The surface that the binder covered had a helical part and a strand part, with a cysteine-bearing loop at one edge and a mix of hydrophobic and charged side chains throughout. It belonged to a DUF2116 family Zn-ribbon domain-containing protein from Bacteroidota, and the binder was a three-helix minibinder of 74 residues. Every structure and binding change described here was a computational prediction, not an observation.

Target sequence: MKTKCKICSKIVKGRSDKKFCSSRCKNYYHVNLRKVTTKATAAIDEMLHRNRSILLECLGKSTFQKKIKRTVLEKKNFKFQYHTHSLKNKQGKRYYWVYDFGWMPFSDDYVLVVQQR

Starting binder sequence: QKTTMFELFRLLIRLQDLLEDPGASEAEIRRALREARRGVEEVEERLTEDPEEREAFTFAYRLYLYGRHAVENR

Backbone model:
């Protein structure tokens, strides 16, 4: 399978895990991204990890999904605007993921909390 | 499609470049943030369950959050 350079989108030849077409693109990525990540990185990563922990706590050990009141997340100070991605399922419902845990607006007052299988 | 994953990374890198540029105006930075937000929304809407897409988008979205946070704290 061919992959594309993360910076310029040229086809990357070689190993399938190669992410950049050249040292220049690789260096551009690392130099520019490192420069911008100091304080913001810590704050954002902390919010994401905290959100993940809240979802894990709400879900518990032995289930892959659980319906809870939205206010439970609000009272735990869950930051609804901090996720890593979202996906629609086959029924068109949008799930918001924080790494391997997620949530979906179930109804006006309830959310579904889920764990990636 | 208007915004691809590649174009999204370009928008995000432009935002970061402007945030590091002492000569960049507030208007330029706010426009770059709006364009990055739009790009994130467009790519996310088309995102599939493909693990490579999810990994790439997770990285892109973290970059977006870093940029948004930086703008909010100027």
């Amino acid at each position: 399978m061919k992959t594309k350079c993360k910076i310029c989108s040229k086809i990357v030849k070689g190993r399938s895990d190669k992410k950049f077409c050249s040292s220049r693109c690789k260096n551009y990525y690392h130099v520019n991204l490192r420069k911008v990540t100091t304080k913001a990185t810590a704050a954002i990563d902390e919010m994401l990890h905290r959100n993940r922990s809240i979802l894990l706590e709400c879900l518990g050990k032995s289930t892959f999904q659980k319906k809870i009141k939205r206010t439970v997340l609000e009272k735990k100070n869950f930051k609804f605007q901090y996720h890593t991605h979202s996906l629609k399922n086959k029924q068109g419902k949008r799930y918001y993921w924080v790494y391997d845990f997620g949530w979906m607006p179930f109804s006006d007052d309830y959310v579904l909390v889920v764990q990636q299988r | 499609q208007k915004t691809t994953m590649f174009e999204l990374f370009r928008l995000l890198i432009r935002l970061q470049d402007l945030l590091e540029d002492p000569g960049a105006s507030e208007a330029e930075i706010r426009r770059a943030l709006r364009e990055a937000r739009r790009g994130v929304e467009e790519v996310e809407e088309r995102l599939t369950e493909d693990p490579e897409e999810r990994e790439a988008f997770t990285f892109a979205y973290r970059l977006y959050l870093y940029g948004r946070h930086a703008v909010e704290n100027r």

At the start, the binder's first helix lay against target Ile7, Tyr28 and Val36, and its second offered glutamates to target Ser86, Lys88 and Arg94. The third ran across both the helical part, around target Leu33 and Ile44, and the stretch from Gln81 to His85. Each round edited the best design so far, called the baseline, and was judged against it.

The first round made L65Q, and predicted binding fell far below the baseline. Leu65, in the binder's third helix, had rested against target Ile44 and Tyr82, and with glutamine there the complex could not be modelled with confidence. A polar amide pays a price for leaving water, and these hydrophobic neighbors probably offered little in return. Leucine stayed.

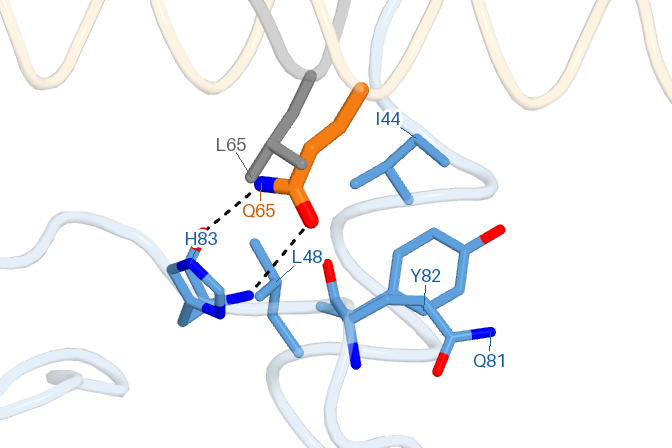
L65Q beside target Ile44, Leu48, Gln81, Tyr82 and His83, with the old side chain in gray, the new one in orange and target residues in blue. These views use one predicted model apiece and draw its polar contacts as dashes; only those that persist from model to model count as bonds in the text.

With Y61R, the binder was expected to bind more tightly. Binder Tyr61, also in the third helix, had simply leaned on target His83 and Thr84. Arginine kept touching His83 and added hydrogen bonds to its backbone and side chain, while binder Tyr66 traded target Ala40 for Val36 and Asp45. A long side chain tipped with hydrogen-bond donors seemed to suit this partly polar site better than a ring. Y61R entered the baseline.

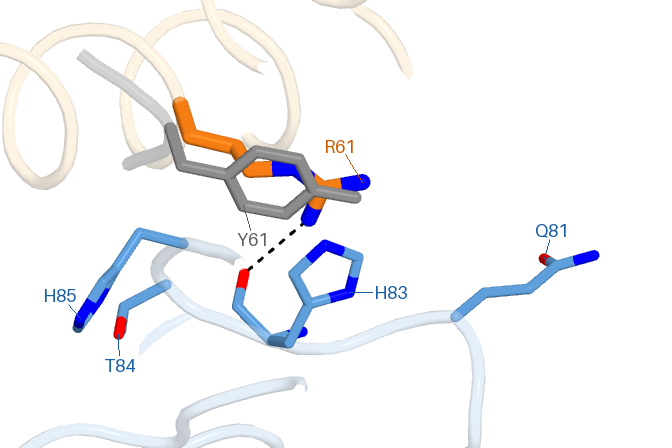
Y61R with target Gln81, His83, Thr84 and His85.

The predicted outcome for F57L was a large loss. Leucine still reached target His85 from the third helix, as phenylalanine had, but binder Phe6, Ile13 and Phe59 lost contact with target Cys25, Tyr28 and Tyr29, respectively. New contacts from binder Arg61 and Tyr66 evidently did not compensate. The aromatic ring may have helped seat the whole binder, though the local contacts did not explain so large a drop. Phe57 was retained.

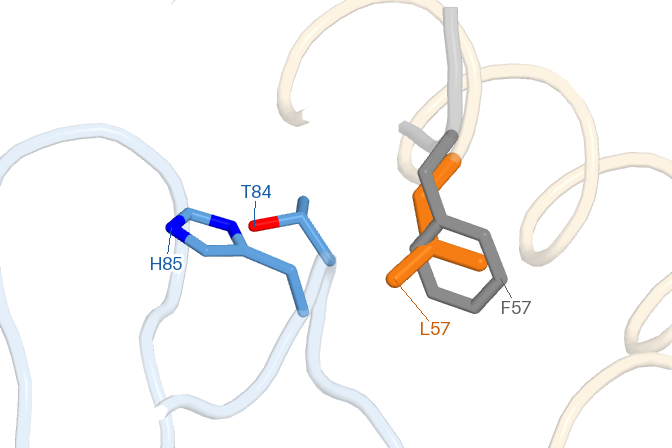
F57L with target Thr84 and His85.

R10E left predicted binding about level with the baseline. Arg10, in the binder's first helix, had lain against target Tyr28, whereas glutamate found no lasting partner, and binder Phe6 slipped off target Cys25. Since even a charge reversal was tolerated, the arginine probably contributed little. The edit was not kept.

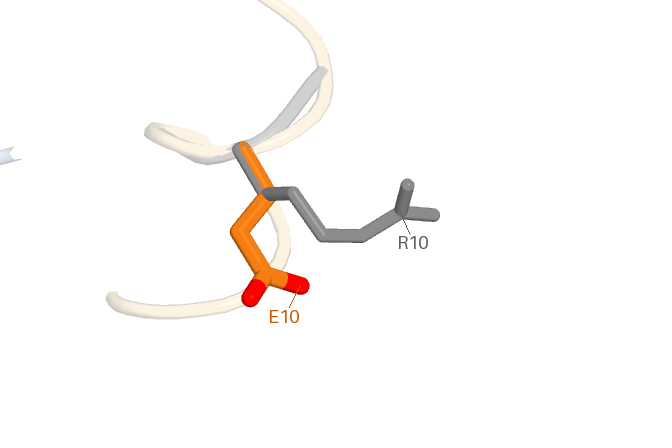
R10E, with the old binder laid onto the new pose and no target residue near enough to draw.

The modelled effect of F6I was likewise negligible. In the first helix, binder Phe6 had spread across target Ile7, Arg24, Cys25 and Tyr28, and the smaller isoleucine only grazed Cys25 and Tyr28. Binder Arg10 gained a hydrogen bond to Tyr28 but also came near the like charge of Arg24. Either these changes offset one another or the ring mattered less than its reach suggested. The baseline stood.

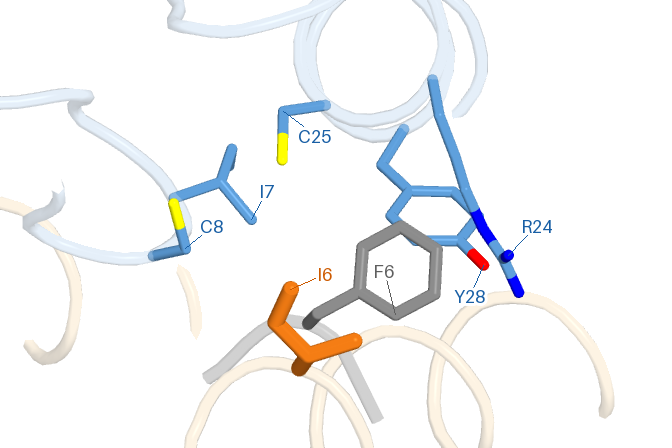
F6I with target Ile7, Cys8, Arg24, Cys25 and Tyr28.

With E52Q+T58Q+F59T+R61L, the binder was expected to bind far less tightly. In the third helix, binder Glu52 had hydrogen-bonded to the backbone of target Lys4, Thr58 had touched target Thr84, and Phe59 had covered target Tyr29, Asn32, Leu33 and Val36. The variant gave no reliable pose. Leucine could not have made Arg61's hydrogen bonds to target His83, a plausible cost, but no single edit could be blamed. All were discarded.

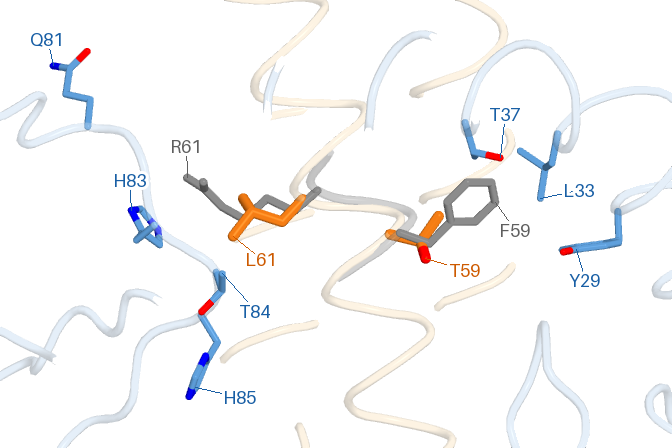
R61L and F59T with target Tyr29, Leu33, Thr37, Gln81, His83, Thr84 and His85.

The computed outcome for I13E+D17L+E44F+D50S was a heavy loss, again without a trustworthy pose. Binder Ile13, which had met target Tyr28 and Asn32 from the first helix, became charged. Binder Asp17 in that helix and Asp50 in a loop gave up the charges that had paired with target Lys35 and Lys4. In the second helix, phenylalanine could not replace binder Glu44's side-chain hydrogen bonds to target His83 and Ser86. Any of these mismatches might have mattered, and the set was dropped.

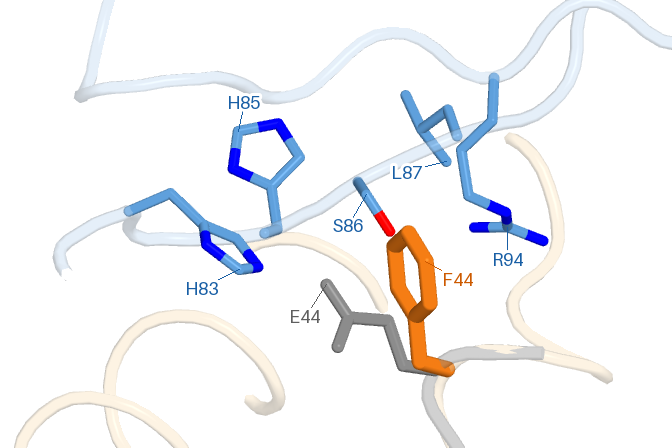
E44F with target His83, His85, Ser86, Leu87 and Arg94, the variant laid onto the earlier design's pose.

F9Y+E20W+L47I+D50E sent predicted binding sharply down, and the binder shifted on the target. In the first helix, binder Phe9 had touched target Ile7 and Glu20 had brushed target Lys35, but neither replacement held a contact. In the binder's loop, Ile47 kept target Leu87 but lost His85, and Glu50 failed to reproduce the aspartate's salt bridge to target Lys4. Even conservative swaps alter shape and reach, although their separate effects were unresolved here. None was carried forward.

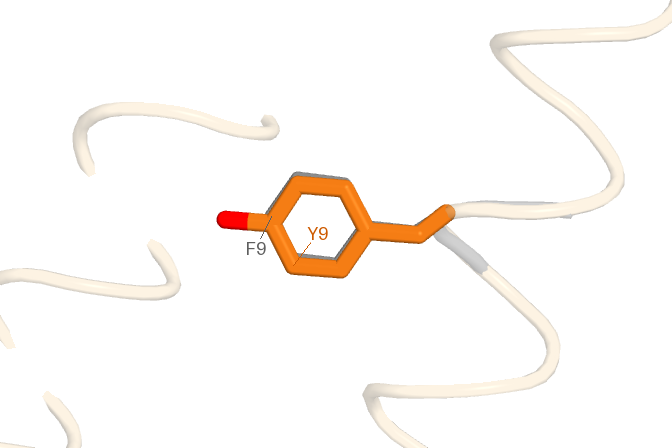
F9Y, with the old binder laid onto the new pose and no target residue within drawing range.

For F59L, predicted engagement was comparable to the baseline. Binder Phe59 had extended from the third helix over target Tyr29, Asn32, Leu33 and Val36, while leucine reached only Tyr29. Binder Arg10 also drew near target Arg24. The broad footprint of the ring was apparently dispensable, but with nothing gained, phenylalanine remained.

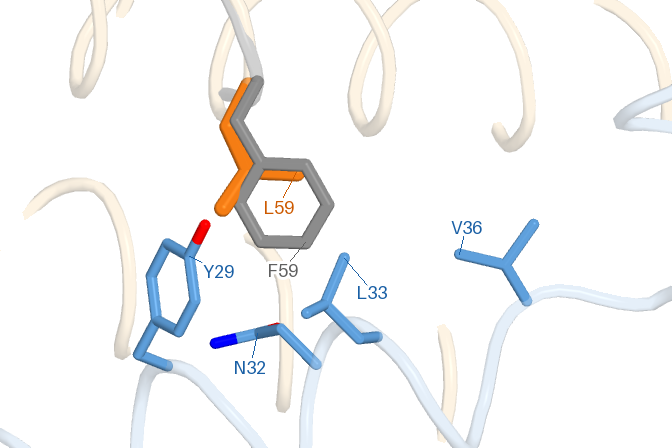
F59L with target Tyr29, Asn32, Leu33 and Val36.

With M5L+P22E+E52G+F59I, the binder was predicted to bind much more weakly, and its placement became uncertain. Binder Met5 had touched target Ile7 from the first helix, and Pro22, in a loop, had no regular partner. The third-helix edits replaced Glu52, bonded to the backbone of target Lys4, and Phe59, on the patch around target Leu33. Glycine and beta-branched isoleucine can both weaken a helix, which was one possible cause, though the combination left the question open. The baseline was unchanged.

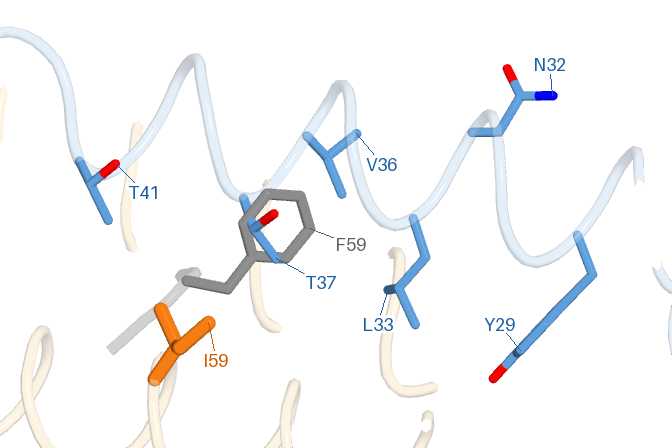
F59I with target Tyr29, Asn32, Leu33, Val36, Thr37 and Thr41.

The predicted result of F59Y was a wash. Of binder Phe59's partners, tyrosine kept only target Leu33. Together with the leucine variant, this suggested that the position accepted different bulky side chains without depending on particular contacts. The added hydroxyl brought no evident benefit and was not adopted.

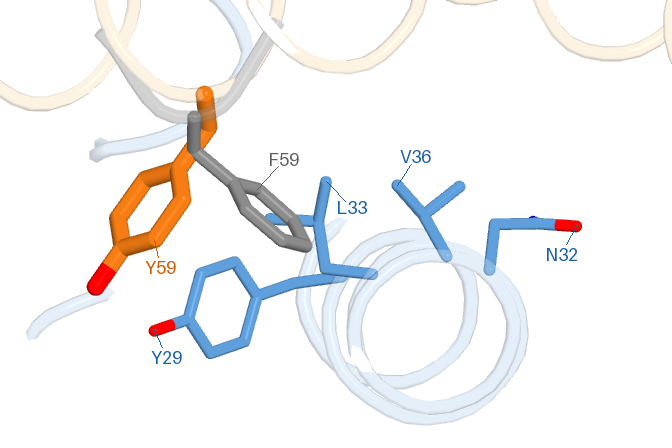
F59Y with target Tyr29, Asn32, Leu33 and Val36.

T58I raised predicted binding above the baseline. Binder Thr58, in the third helix, had touched only target Thr84, whereas isoleucine also reached target His85 and Tyr99. Binder Arg62 gained packing and a hydrogen bond with Tyr99, and binder Gln16 met target Val36. Isoleucine keeps threonine's branched shape but is larger and wholly nonpolar, so it probably filled the space beside these rings better. The baseline now carried Y61R+T58I.

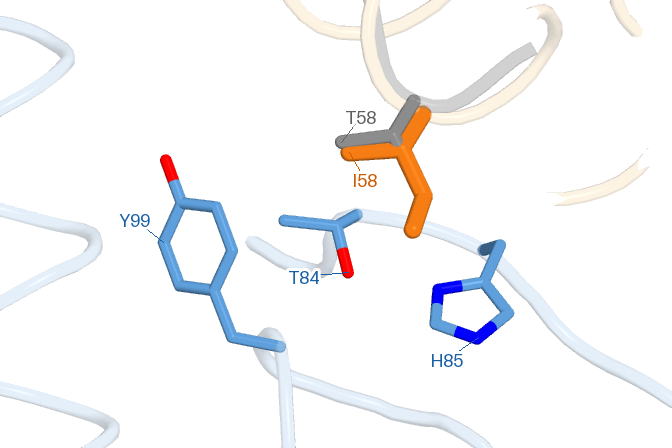
T58I with target Thr84, His85 and Tyr99.

Y66A had little effect on modelled binding. From the third helix, binder Tyr66 had covered target Val36, Ala40, Thr41, Ile44 and Asp45, with a hydrogen bond to the last. Alanine kept only Ala40 and Thr41. Binder Phe59 and Leu63 picked up target Thr37 and Arg62 picked up Ile44, while packing on target Tyr99 was lost. The neighbors may have made up for the missing ring. The baseline kept its tyrosine after this round.

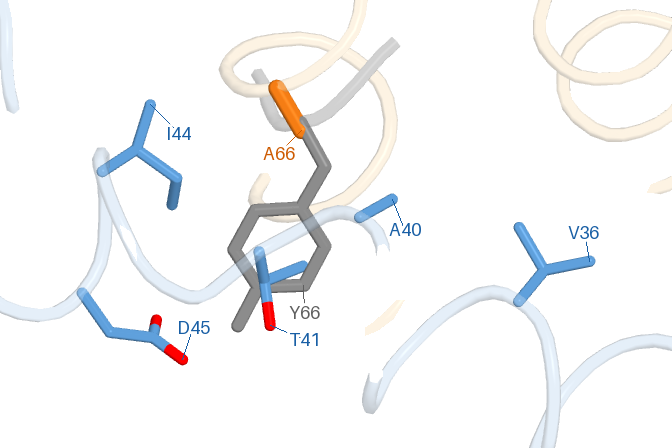
Y66A with target Val36, Ala40, Thr41, Ile44 and Asp45.

With I58N, the binder was expected to bind far less tightly. Asparagine still touched target Thr84 and even hydrogen-bonded to His85, but it lost isoleucine's packing on His85 and Tyr99. The bond from binder Arg62 to Tyr99 also disappeared. The site seemed to reward branched, nonpolar bulk, which threonine partly supplied, and a new hydrogen bond was no substitute. Ile58 stayed.

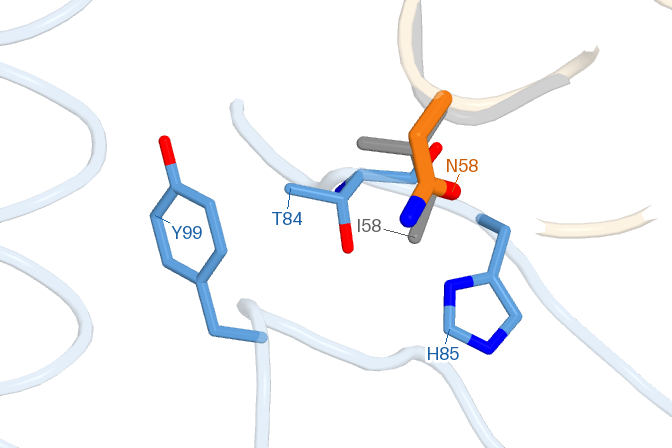
I58N with target Thr84, His85 and Tyr99.

The computed outcome for M5E was neither gain nor loss. Glutamate gave up the contact that binder Met5 had made from the first helix with target Ile7, and the salt bridge between binder Asp50 and target Lys4 also lapsed. Both lay at the rim of the interface and probably carried little weight. The edit was set aside.

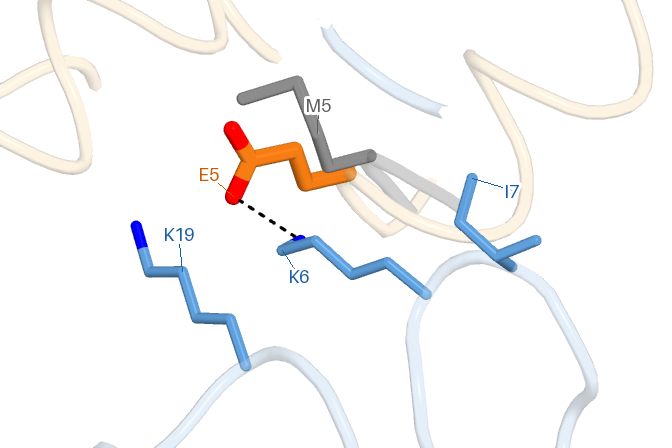
M5E with target Lys6, Ile7 and Lys19.

F6L+R10T+E52Q+R61E drove predicted binding far down and moved the binder. Binder Phe6 had covered target Ile7, Cys8, Cys25 and Tyr28, while Arg10 and Glu52 had only skimmed target Tyr28 and Lys4. None of their replacements kept a stable contact. Binder Glu61 touched target Thr84 but lost the arginine's hydrogen bonds to His83, and binder Glu44 lost its bond there too. Earlier tolerance at positions 6 and 10 made R61E a reasonable suspect, though it was not tested alone. The baseline held.

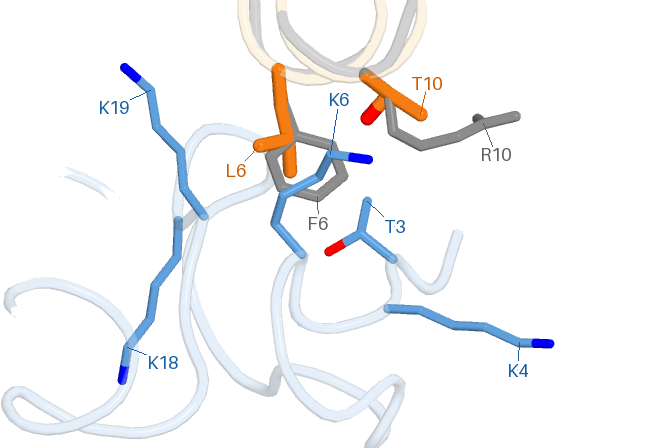
F6L and R10T near target Thr3, Lys4, Lys6, Lys18 and Lys19, with the old binder laid onto the new pose.

With E49D+R54K+Y66A+H69L, predicted engagement improved on the baseline. In the binder's loop, Asp49 settled against target Leu87, which glutamate had scarcely reached. In the third helix, Lys54 kept arginine's contact with target His85, and Ala66 again touched only target Ala40 and Thr41. Leu69 rested on target Ile44, where histidine had also met Ala40 and Ala43. Binder Leu63 gained target Val36, and Glu52 bonded to the backbone of target Lys4. Leucine plausibly suited Ile44 better than a polar ring, but the credit could not be assigned, and Y66A alone had been neutral. All four edits joined the baseline.

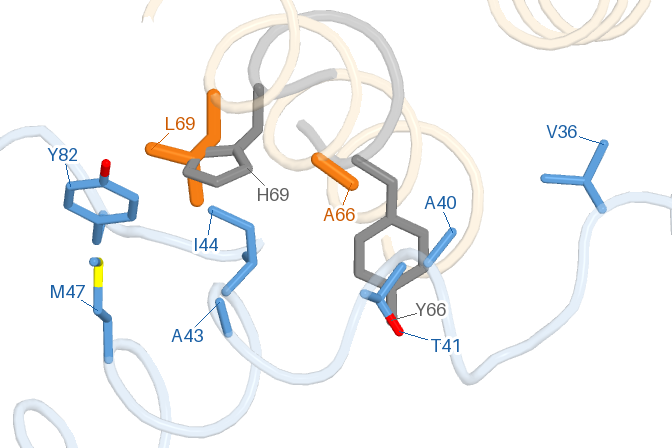
Y66A and H69L with target Val36, Ala40, Thr41, Ala43, Ile44, Met47 and Tyr82.

The predicted outcome for R10Y+E55D+R61K+L65K was a steep loss, with no dependable pose. Binder Arg10 had packed and hydrogen-bonded against target Tyr28, and Glu55, in the third helix, had formed a salt bridge with target Lys6 that a shorter aspartate might miss. Lysine at binder position 61 lacked the forked tip of the arginine that had bonded to target His83. At position 65 it put a charge where leucine had met target Ile44 and Tyr82, recalling L65Q, although the edits were not separated. They were rejected.

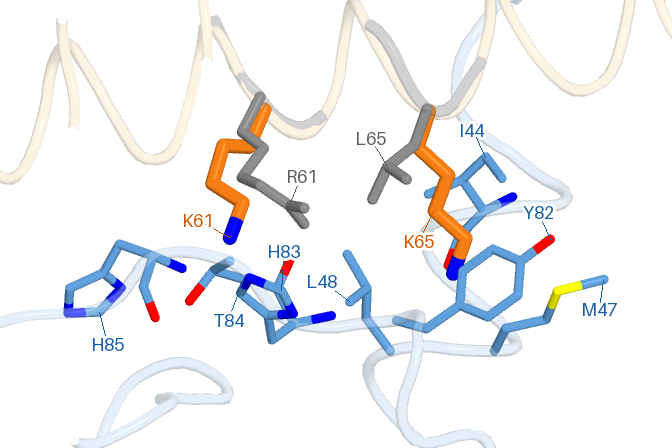
R61K and L65K with target Ile44, Met47, Leu48, Tyr82, His83, Thr84 and His85, the variant laid onto the earlier design's pose.

The best design overall therefore carried E49D+R54K+T58I+Y61R+Y66A+H69L. It was predicted to bind far better than the starting binder, with a confidently modelled interface.

Final binder sequence: QKTTMFELFRLLIRLQDLLEDPGASEAEIRRALREARRGVEEVEERLTDDPEEKEAFIFARRLYLAGRLAVENR

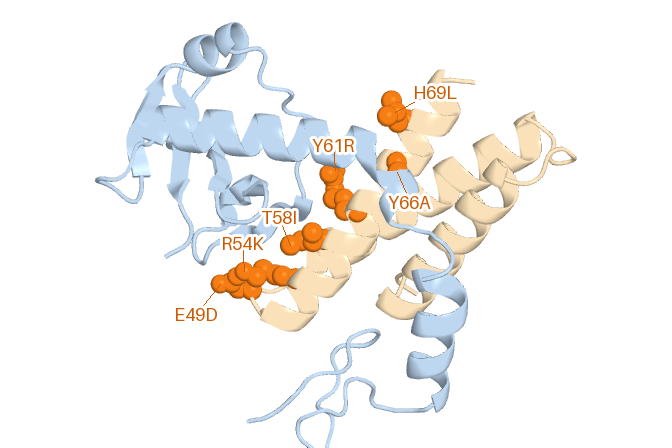
The whole final complex, with the target in pale blue, the binder in pale orange and the side chains that differ from the start as orange spheres.

Taken together, the predictions favored an interface carried by the binder's third helix. They favored leucine at 65 against target Ile44 and Tyr82, arginine at 61 donating hydrogen bonds to target His83, branched nonpolar isoleucine at 58 against target Thr84 and His85, and aromatic phenylalanine at 57 beside His85. Asp49, Lys54, Ala66 and Leu69 were favored as a group. Around this core, binder Glu44 bonded to target Ser86, and salt bridges joined binder Glu45 to target Lys88 and Arg94, Arg62 to target Asp45, and Asp17 and Glu55 to target Lys35 and Lys6, though none was tested alone.

Binder positions 5, 6, 10, 59 and 66 tolerated the single edits tried, despite some extensive contacts. What the predictions advised against was a polar amide at 58 or 65, trading the ring at 57 for leucine and, less certainly, giving up the arginine at 61 or stripping several charged contacts at once.